The surface that this nanobody covered on its target, a DUF493 domain-containing protein from Chitinibacteraceae, combined a largely hydrophobic patch of β-sheet, a leucine-rich helical stretch and part of the N-terminal tail. Every structure and effect on binding described here was a computed prediction, presumably a reasonable guess, and none was measured.

Target sequence, possibly one domain of the protein: MTKTTSPQSLPASARLEDLLDFPALIPAKAVSHKGVARDEFHTALLELTILHVPGFHGELISIRESSSGNYYSATLSVTVETADQFRALDAALRAHPLVKLVL

Starting nanobody: QLQLVESGGGLVQPGGSLRLSCAASGFTFSDYFMAWVRQPHGKGLEYIATIGDLGNATYYSDSVKGRFTISRDNAKNTLYLQMNSLKPEDTAMYYCARLDFYSGDVELYKGQGTQVTVSS

Predicted starting complex, target first:
Amino acid sequence: MTKTTSPQSLPASARLEDLLDFPALIPAKAVSHKGVARDEFHTALLELTILHVPGFHGELISIRESSSGNYYSATLSVTVETADQFRALDAALRAHPLVKLVL
Amino acid sequence: QLQLVESGGGLVQPGGSLRLSCAASGFTFSDYFMAWVRQPHGKGLEYIATIGDLGNATYYSDSVKGRFTISRDNAKNTLYLQMNSLKPEDTAMYYCARLDFYSGDVELYKGQGTQVTVSS
């Protein structure tokens, strides 16, 4: 989706490693299945993310409840050394039993 | 409708300080990671500082680490860059940028910029 405002240039879209310098601070965003408790989701995301991003801590997870349902949306603020490190975390999130989808 | 308007640039002596501001409108500011990028005349963009959506996670390039501080005020939809110990090599156009991440890609939206000139 492209948005243009005056005096703003058109957006530049690229692969992570082509647009960003690493290490880079990047959001990983995950949505829980319905019925998953907030604390359960937080703990699962923390444990998973620490395996991929040494030094990650729970304050870097923000969780919001959906406006229309009983599920949670989480943003993980991760500093990664490479795009491949981020992609490994993304894949692990997508495979996690409590995660419905990754944005 | 998305707007990013930078201000606070100017001419300053080496060793001086400036504080840049970026007023954001037309989107939910608190949902996005934001960055400052700069472009020296005739050169490419350099990412210098990034801040997470809540303001508690930051990253700095080696060229500015220890001298510059990125911050945000989500209640005021404003991004800031405090620049201390300025050097002639910091001379550039400075842009406020919104970063959209999805599916292994990133989009960058930037404003018109504010000029910072560091000259003795």

Residues are numbered sequentially along each chain, not by an antibody scheme. All mutations were in the binder, and each design was made from and compared with the template, the best design up to that point.

## Design 1: p.Phe33Asp and p.Gly104Phe

Combining p.Phe33Asp in CDR1 with p.Gly104Phe in CDR3 gave a design that ranked far worse. Binder Phe33 had covered target Leu25, Ile26, Pro27 and Ser77, while Gly104 had shared a backbone hydrogen bond with target Leu16. No reliable complex emerged, and either the new charge or the new bulk could have been responsible.

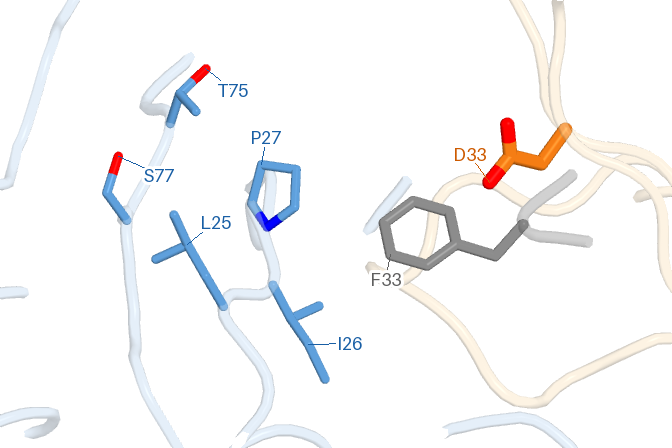
The site of p.Phe33Asp, with the old side chain gray, the new one orange and target residues, including Leu25, Ile26 and Pro27, blue. Throughout, dashed lines are the polar contacts of just the one model drawn; the text counts only contacts that most of the models share.

## Design 2: p.Ala57Thr

With p.Ala57Thr in CDR2, the nanobody ranked far worse. The alanine had rested against target Leu25, and the variant could not be placed with confidence. Threonine branches close to the backbone and may have needed more room than was available.

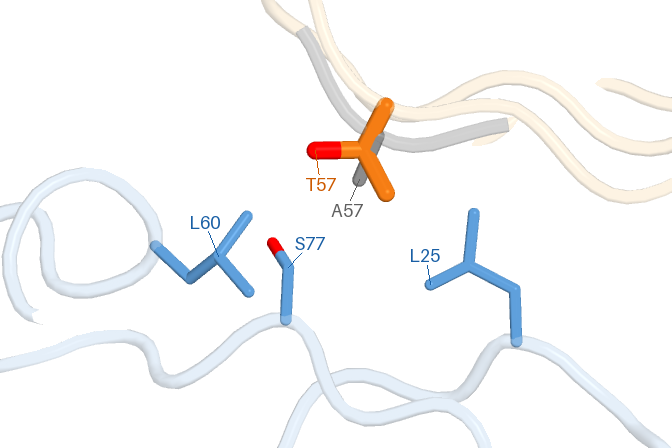
The mutation p.Ala57Thr beside target Leu25, Leu60 and Ser77.

## Design 3: p.Tyr59Asn

Just past CDR2, p.Tyr59Asn ranked far worse. The tyrosine had both lain against target Pro23 and hydrogen-bonded to its backbone. Asparagine was probably too short to do the same, though the predicted complex was too uncertain to show this.

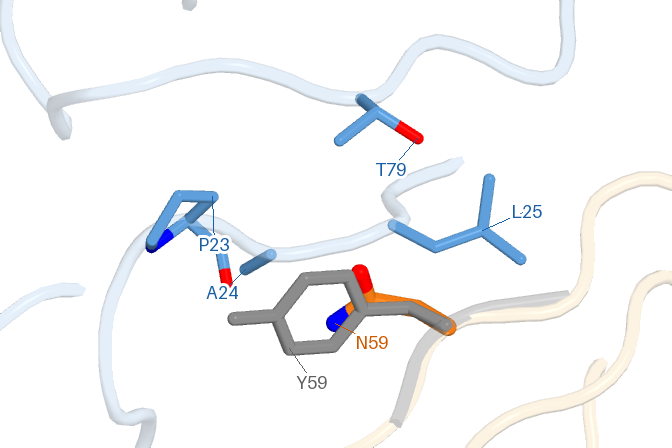
The p.Tyr59Asn variant laid onto the template's pose, near target Pro23, Leu25 and Thr79.

## Design 4: p.Glu107Lys

The CDR3 charge reversal p.Glu107Lys ranked better and became the template. Lysine kept the glutamate's contacts with target Pro11 and Ser13 and added Ala12, although binder Asp31 lost its salt bridge to target Arg64. Lysine's longer hydrocarbon stem may have suited this uncharged part of the tail.

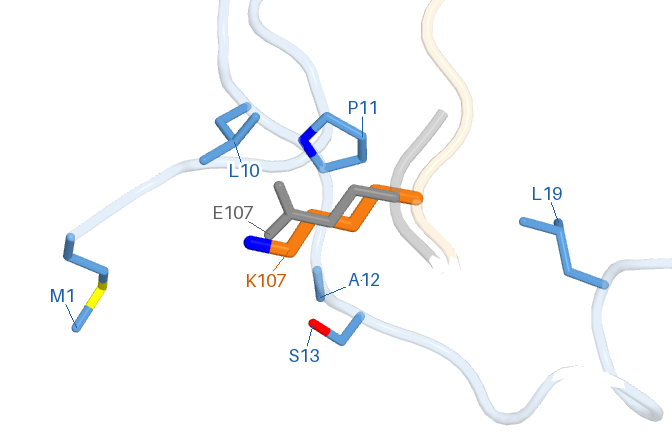
Target Pro11, Ala12 and Ser13 around p.Glu107Lys.

## Design 5: p.Lys107Asn

At the same position, p.Lys107Asn ranked worse. Asparagine touched target Ser13 and hydrogen-bonded to its backbone but no longer reached Pro11 or Ala12. A surface hydrogen bond competes with water, so it may not have repaid the lost packing.

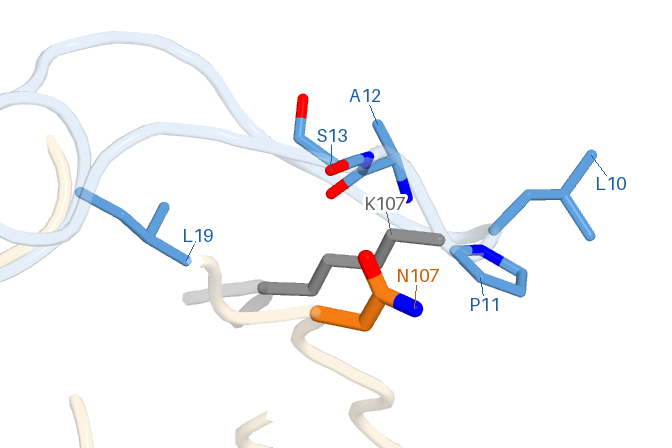
The mutation p.Lys107Asn alongside target Pro11, Ala12 and Ser13.

## Design 6: p.Gly52Asn and p.Val106Tyr

Together, p.Gly52Asn in CDR2 and p.Val106Tyr in CDR3 ranked better, and both were carried forward. Where glycine had only grazed target Leu25, asparagine met the strand residue Ser77 and hydrogen-bonded to it. Tyrosine kept valine's contact with target Leu16 but gave up Leu19 and a backbone hydrogen bond with Ala14.

The binder also moved. Its Ser103 paired backbone to backbone with target Leu103 and its Asp31 regained target Arg64, while its Asp105 and Lys107 let go of the tail. This comparison alone could not divide the credit between the mutations.

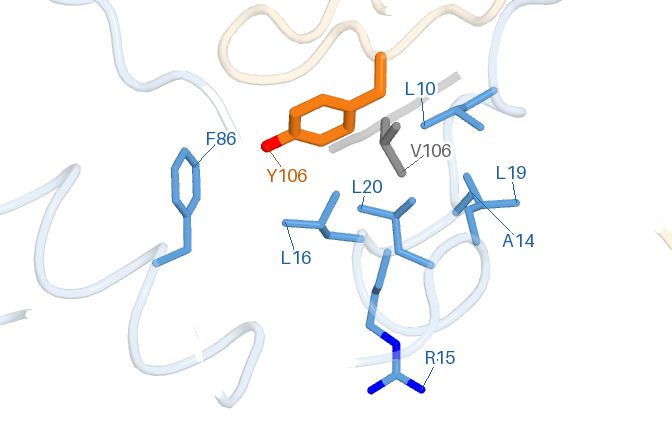
The mutation p.Val106Tyr among target Ala14, Leu16, Leu19 and Phe86.

## Design 7: p.Lys107Thr

The design carrying p.Lys107Thr ranked worse. Lysine by now had no stable partner, whereas threonine reached target Ser9. Binder Tyr106 gained target Leu19 and binder Lys110 hydrogen-bonded to target Gln8, but binder Leu54 left target Ser62. These mixed changes did not explain the drop.

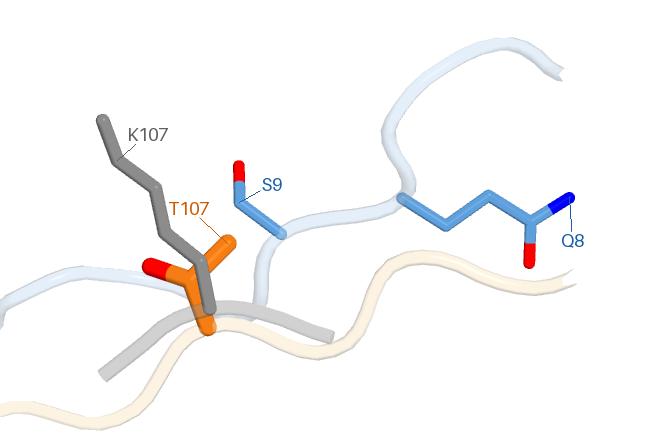
Target Gln8 and Ser9 next to p.Lys107Thr.

## Design 8: p.Thr50Trp and p.Thr58Trp

Introducing p.Thr50Trp and p.Thr58Trp, at either end of CDR2, made the design rank far worse. Binder Thr50 had sat against target Leu25, which binder Thr58 only brushed. No dependable binding arrangement was predicted. Crowding around that leucine was plausible, but neither tryptophan was tested alone.

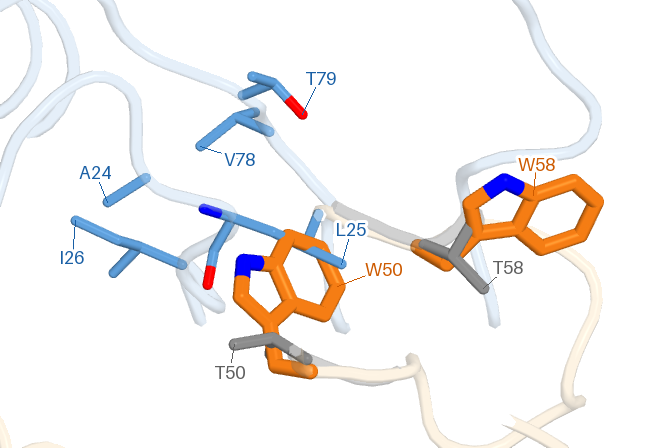
The variant with p.Thr50Trp and p.Thr58Trp laid onto the template's pose, near target Ala24, Leu25 and Ile26.

## Design 9: p.Leu54Gly and p.Lys107Glu

Pairing p.Leu54Gly in CDR2 with p.Lys107Glu left the ranking about the same, so the template stayed. Glycine lost leucine's contact with target Ser62, and glutamate scarcely reached target Gln8. As the binder shifted, its Tyr47 met target Asp21 and its Asp53 lost a salt bridge to target Arg64. The effects may have been small or may have cancelled.

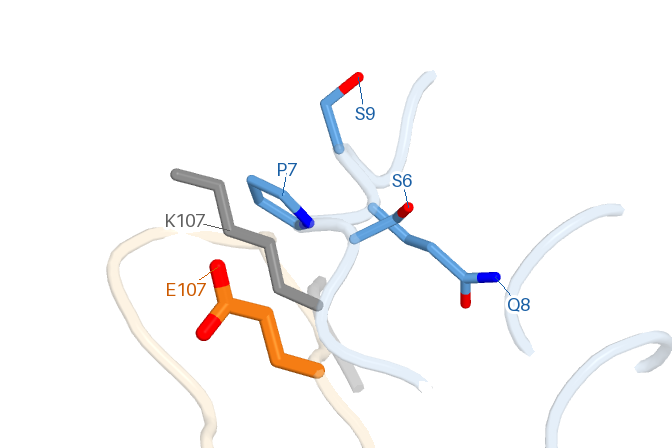
The mutation p.Lys107Glu near target Pro7, Gln8 and Ser9.

## Design 10: p.Asp53Gln

In CDR2, p.Asp53Gln ranked far worse. Neutral glutamine could not keep the salt bridge to target Arg64 and only skimmed Thr75 and Ser77. The binder moved, losing contacts that included the hydrogen bond from its Ser103 to target Arg94. The short, charged aspartate may have helped orient the whole interface.

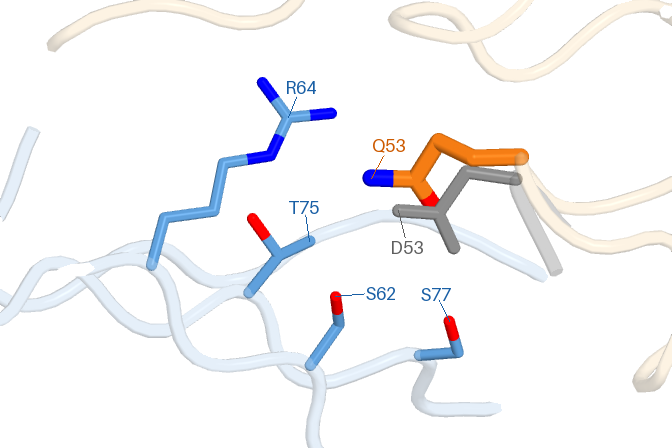
Target Arg64, Thr75 and Ser77 around p.Asp53Gln.

## Design 11: p.Asn56Ser and p.Tyr109Trp

The combination of p.Asn56Ser in CDR2 and p.Tyr109Trp in CDR3 ranked about level with the template and was not kept. Serine lost asparagine's hydrogen bond to the backbone of target Glu59, while tryptophan lay against target Thr5 and Pro7, where tyrosine had only grazed the proline. Binder Tyr47 gained hydrogen bonds, and binder Asn52 and Leu54 lost packing. Gains and losses possibly balanced.

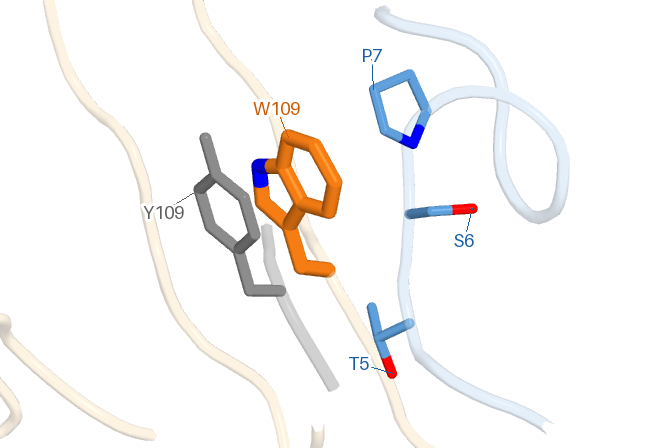
The mutation p.Tyr109Trp beside target Thr5, Ser6 and Pro7.

## Design 12: p.Ala57Phe

With p.Ala57Phe, the design ranked worse. The ring contacted target Leu60 instead of Leu25, and binder Asn52, Asp53 and Leu54 lost interactions with target Ser77, Arg64 and Ser62, respectively. The larger side chain seemed to lever CDR2 away from the sheet.

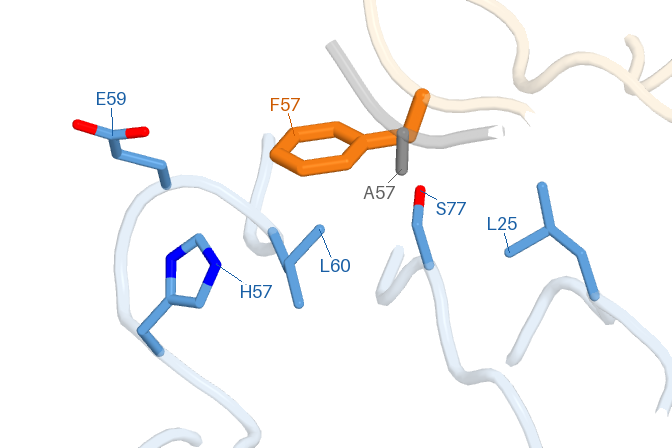
Target Leu25, Leu60 and Ser77 around p.Ala57Phe.

## Design 13: p.Tyr59Trp

The aromatic exchange p.Tyr59Trp ranked far worse. Tryptophan settled on target Leu20 and Asp21 rather than Pro23, and the binder shifted. Its Phe33, Tyr47 and Thr50 lost target Thr75, Leu20 and Leu25, respectively. Since asparagine had also fared badly, tyrosine's particular size and hydroxyl probably mattered.

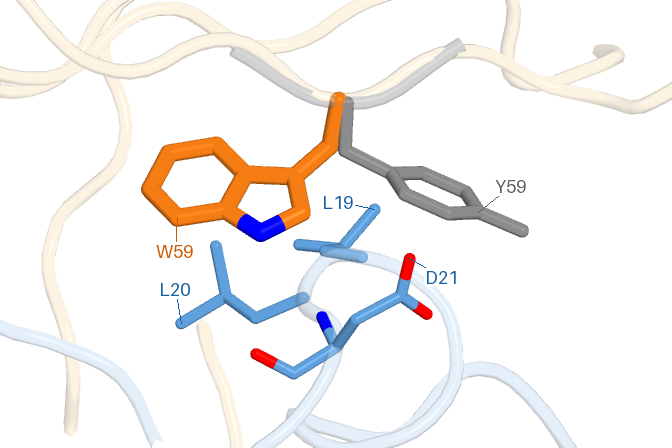
The mutation p.Tyr59Trp near target Leu19, Leu20 and Asp21, with the old binder laid onto the new pose.

## Design 14: p.Ala57Ser

The ranking was essentially unchanged by p.Ala57Ser, and alanine was retained. Serine touched target Leu25 and Leu60 only lightly, while binder Tyr106 gained target Leu19. Set beside threonine and phenylalanine, this suggested that small size mattered more here than hydrophobicity.

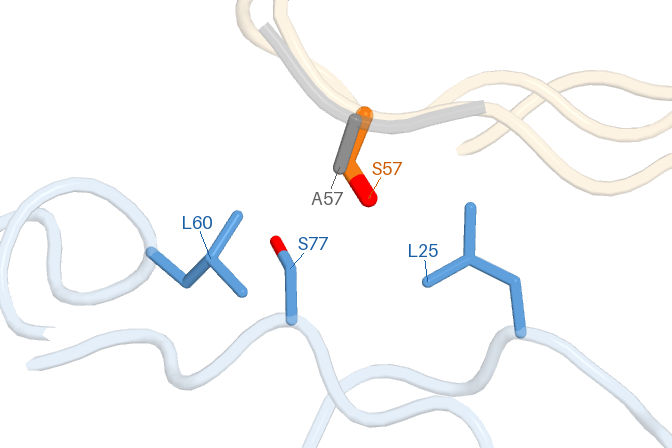
The mutation p.Ala57Ser among target Leu25, Leu60 and Ser77.

## Design 15: p.Asp53Ser

The p.Asp53Ser design ranked far worse. The salt bridge to target Arg64 gave way to a faint contact with Pro27. In the shifted complex, binder Asp31 paired with target Lys29, but binder Phe33 lost target Leu25, Thr75 and Ser77. Two neutral replacements now pointed to a role for the charge, although design 9 had kept the aspartate and lost the bridge at no clear cost.

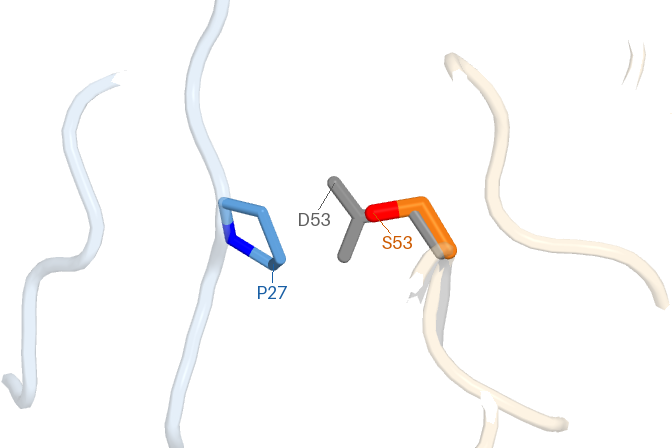
The mutation p.Asp53Ser near target Pro27, with the old binder laid onto the new pose.

## Design 16: p.Phe33Asp

On its own, p.Phe33Asp ranked far worse. The ring had spanned target Leu25, Ile26, Pro27, Thr75 and Ser77, and without it no convincing complex was predicted. Aspartate would leave that patch poorly covered and be costly to remove from water. In this template, the damage required no change at binder Gly104.

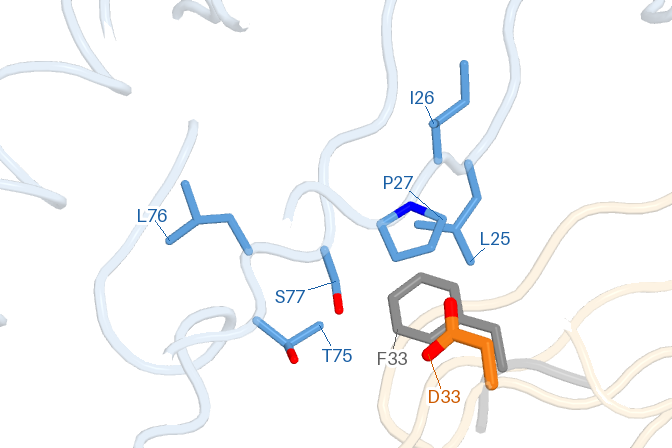
Target Leu25, Ile26, Pro27, Thr75 and Ser77 around p.Phe33Asp.

## Design 17: p.Leu108Phe

In CDR3, p.Leu108Phe ranked better and entered the template. Leucine had only brushed target Gln8, whereas phenylalanine also lightly touched Ser9, Leu10 and Leu19. Binder Tyr102 gained target Lys29. The ring may have filled space between tail and helix, though such faint contacts offered only a partial explanation.

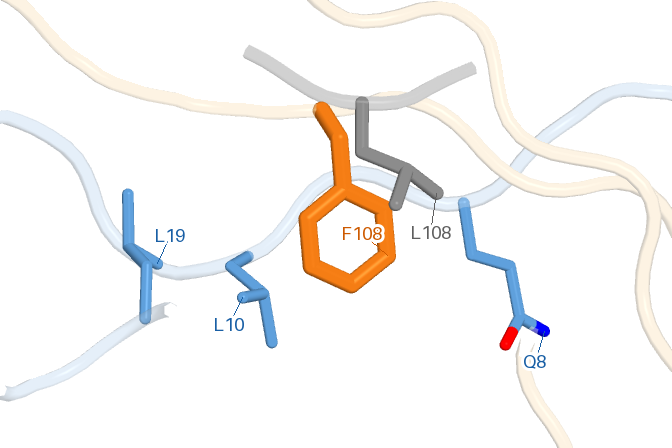
The mutation p.Leu108Phe near target Gln8, Leu10 and Leu19.

## Design 18: p.Tyr106Val

The reversion p.Tyr106Val ranked far worse. Valine kept target Leu16 and recovered the backbone hydrogen bond with Ala14, but the binder moved. Despite gains near the helix, its Tyr102 lost target Lys29 and Leu103, and its Ser103 lost the backbone pairing with that leucine. This isolated the value of binder Tyr106, which probably held CDR3 where it could reach the target's C-terminus.

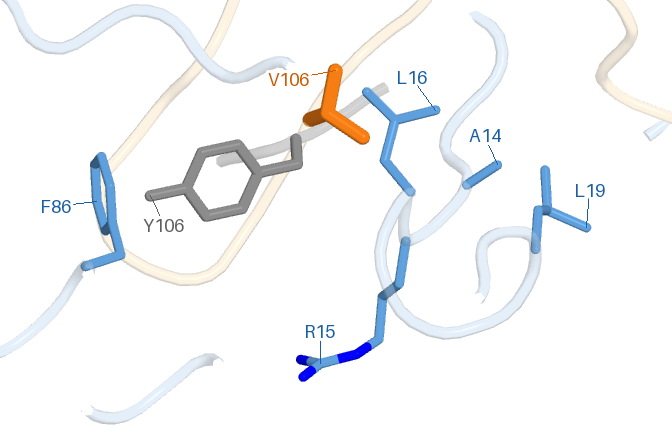
Target Ala14, Arg15, Leu16 and Leu19 around p.Tyr106Val.

## What this target wants from a binder

Design 17 was the best overall, carrying p.Gly52Asn, p.Val106Tyr, p.Glu107Lys and p.Leu108Phe. It ranked far better than the start, and its interface was predicted with confidence.

Final sequence: QLQLVESGGGLVQPGGSLRLSCAASGFTFSDYFMAWVRQPHGKGLEYIATINDLGNATYYSDSVKGRFTISRDNAKNTLYLQMNSLKPEDTAMYYCARLDFYSGDYKFYKGQGTQVTVSS

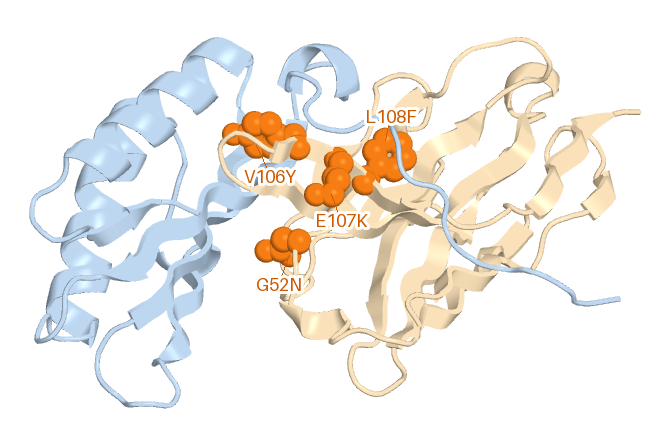
The whole final complex, with the target pale blue, the binder pale orange and side chains that differ from the start as orange spheres.

The predictions favored an aromatic core: binder Phe33 over the target sheet around Leu25 and Pro27, binder Tyr59 against target Pro23, and binder Tyr106 on target Leu16. Binder Phe101 also spanned helix and sheet, but was never varied.

Around that core, they favored aspartate at binder position 53 and a small residue, alanine or serine, at 57. Hydrogen bonds ran from binder Asn52 to target Ser77 and from binder Ser103 to target Asp90, Arg94 and Leu103, though neither binder residue was tested alone. Near the target's tail, phenylalanine was preferred to leucine at binder position 108, and lysine led the single mutations at 107.

The predictions disfavored a negative charge at binder position 33, neutral replacements at 53, branching or bulk at 57, asparagine or tryptophan at 59, paired tryptophans at 50 and 58, and a return to valine at 106. New contacts at the rim generally did not make up for disturbing the core.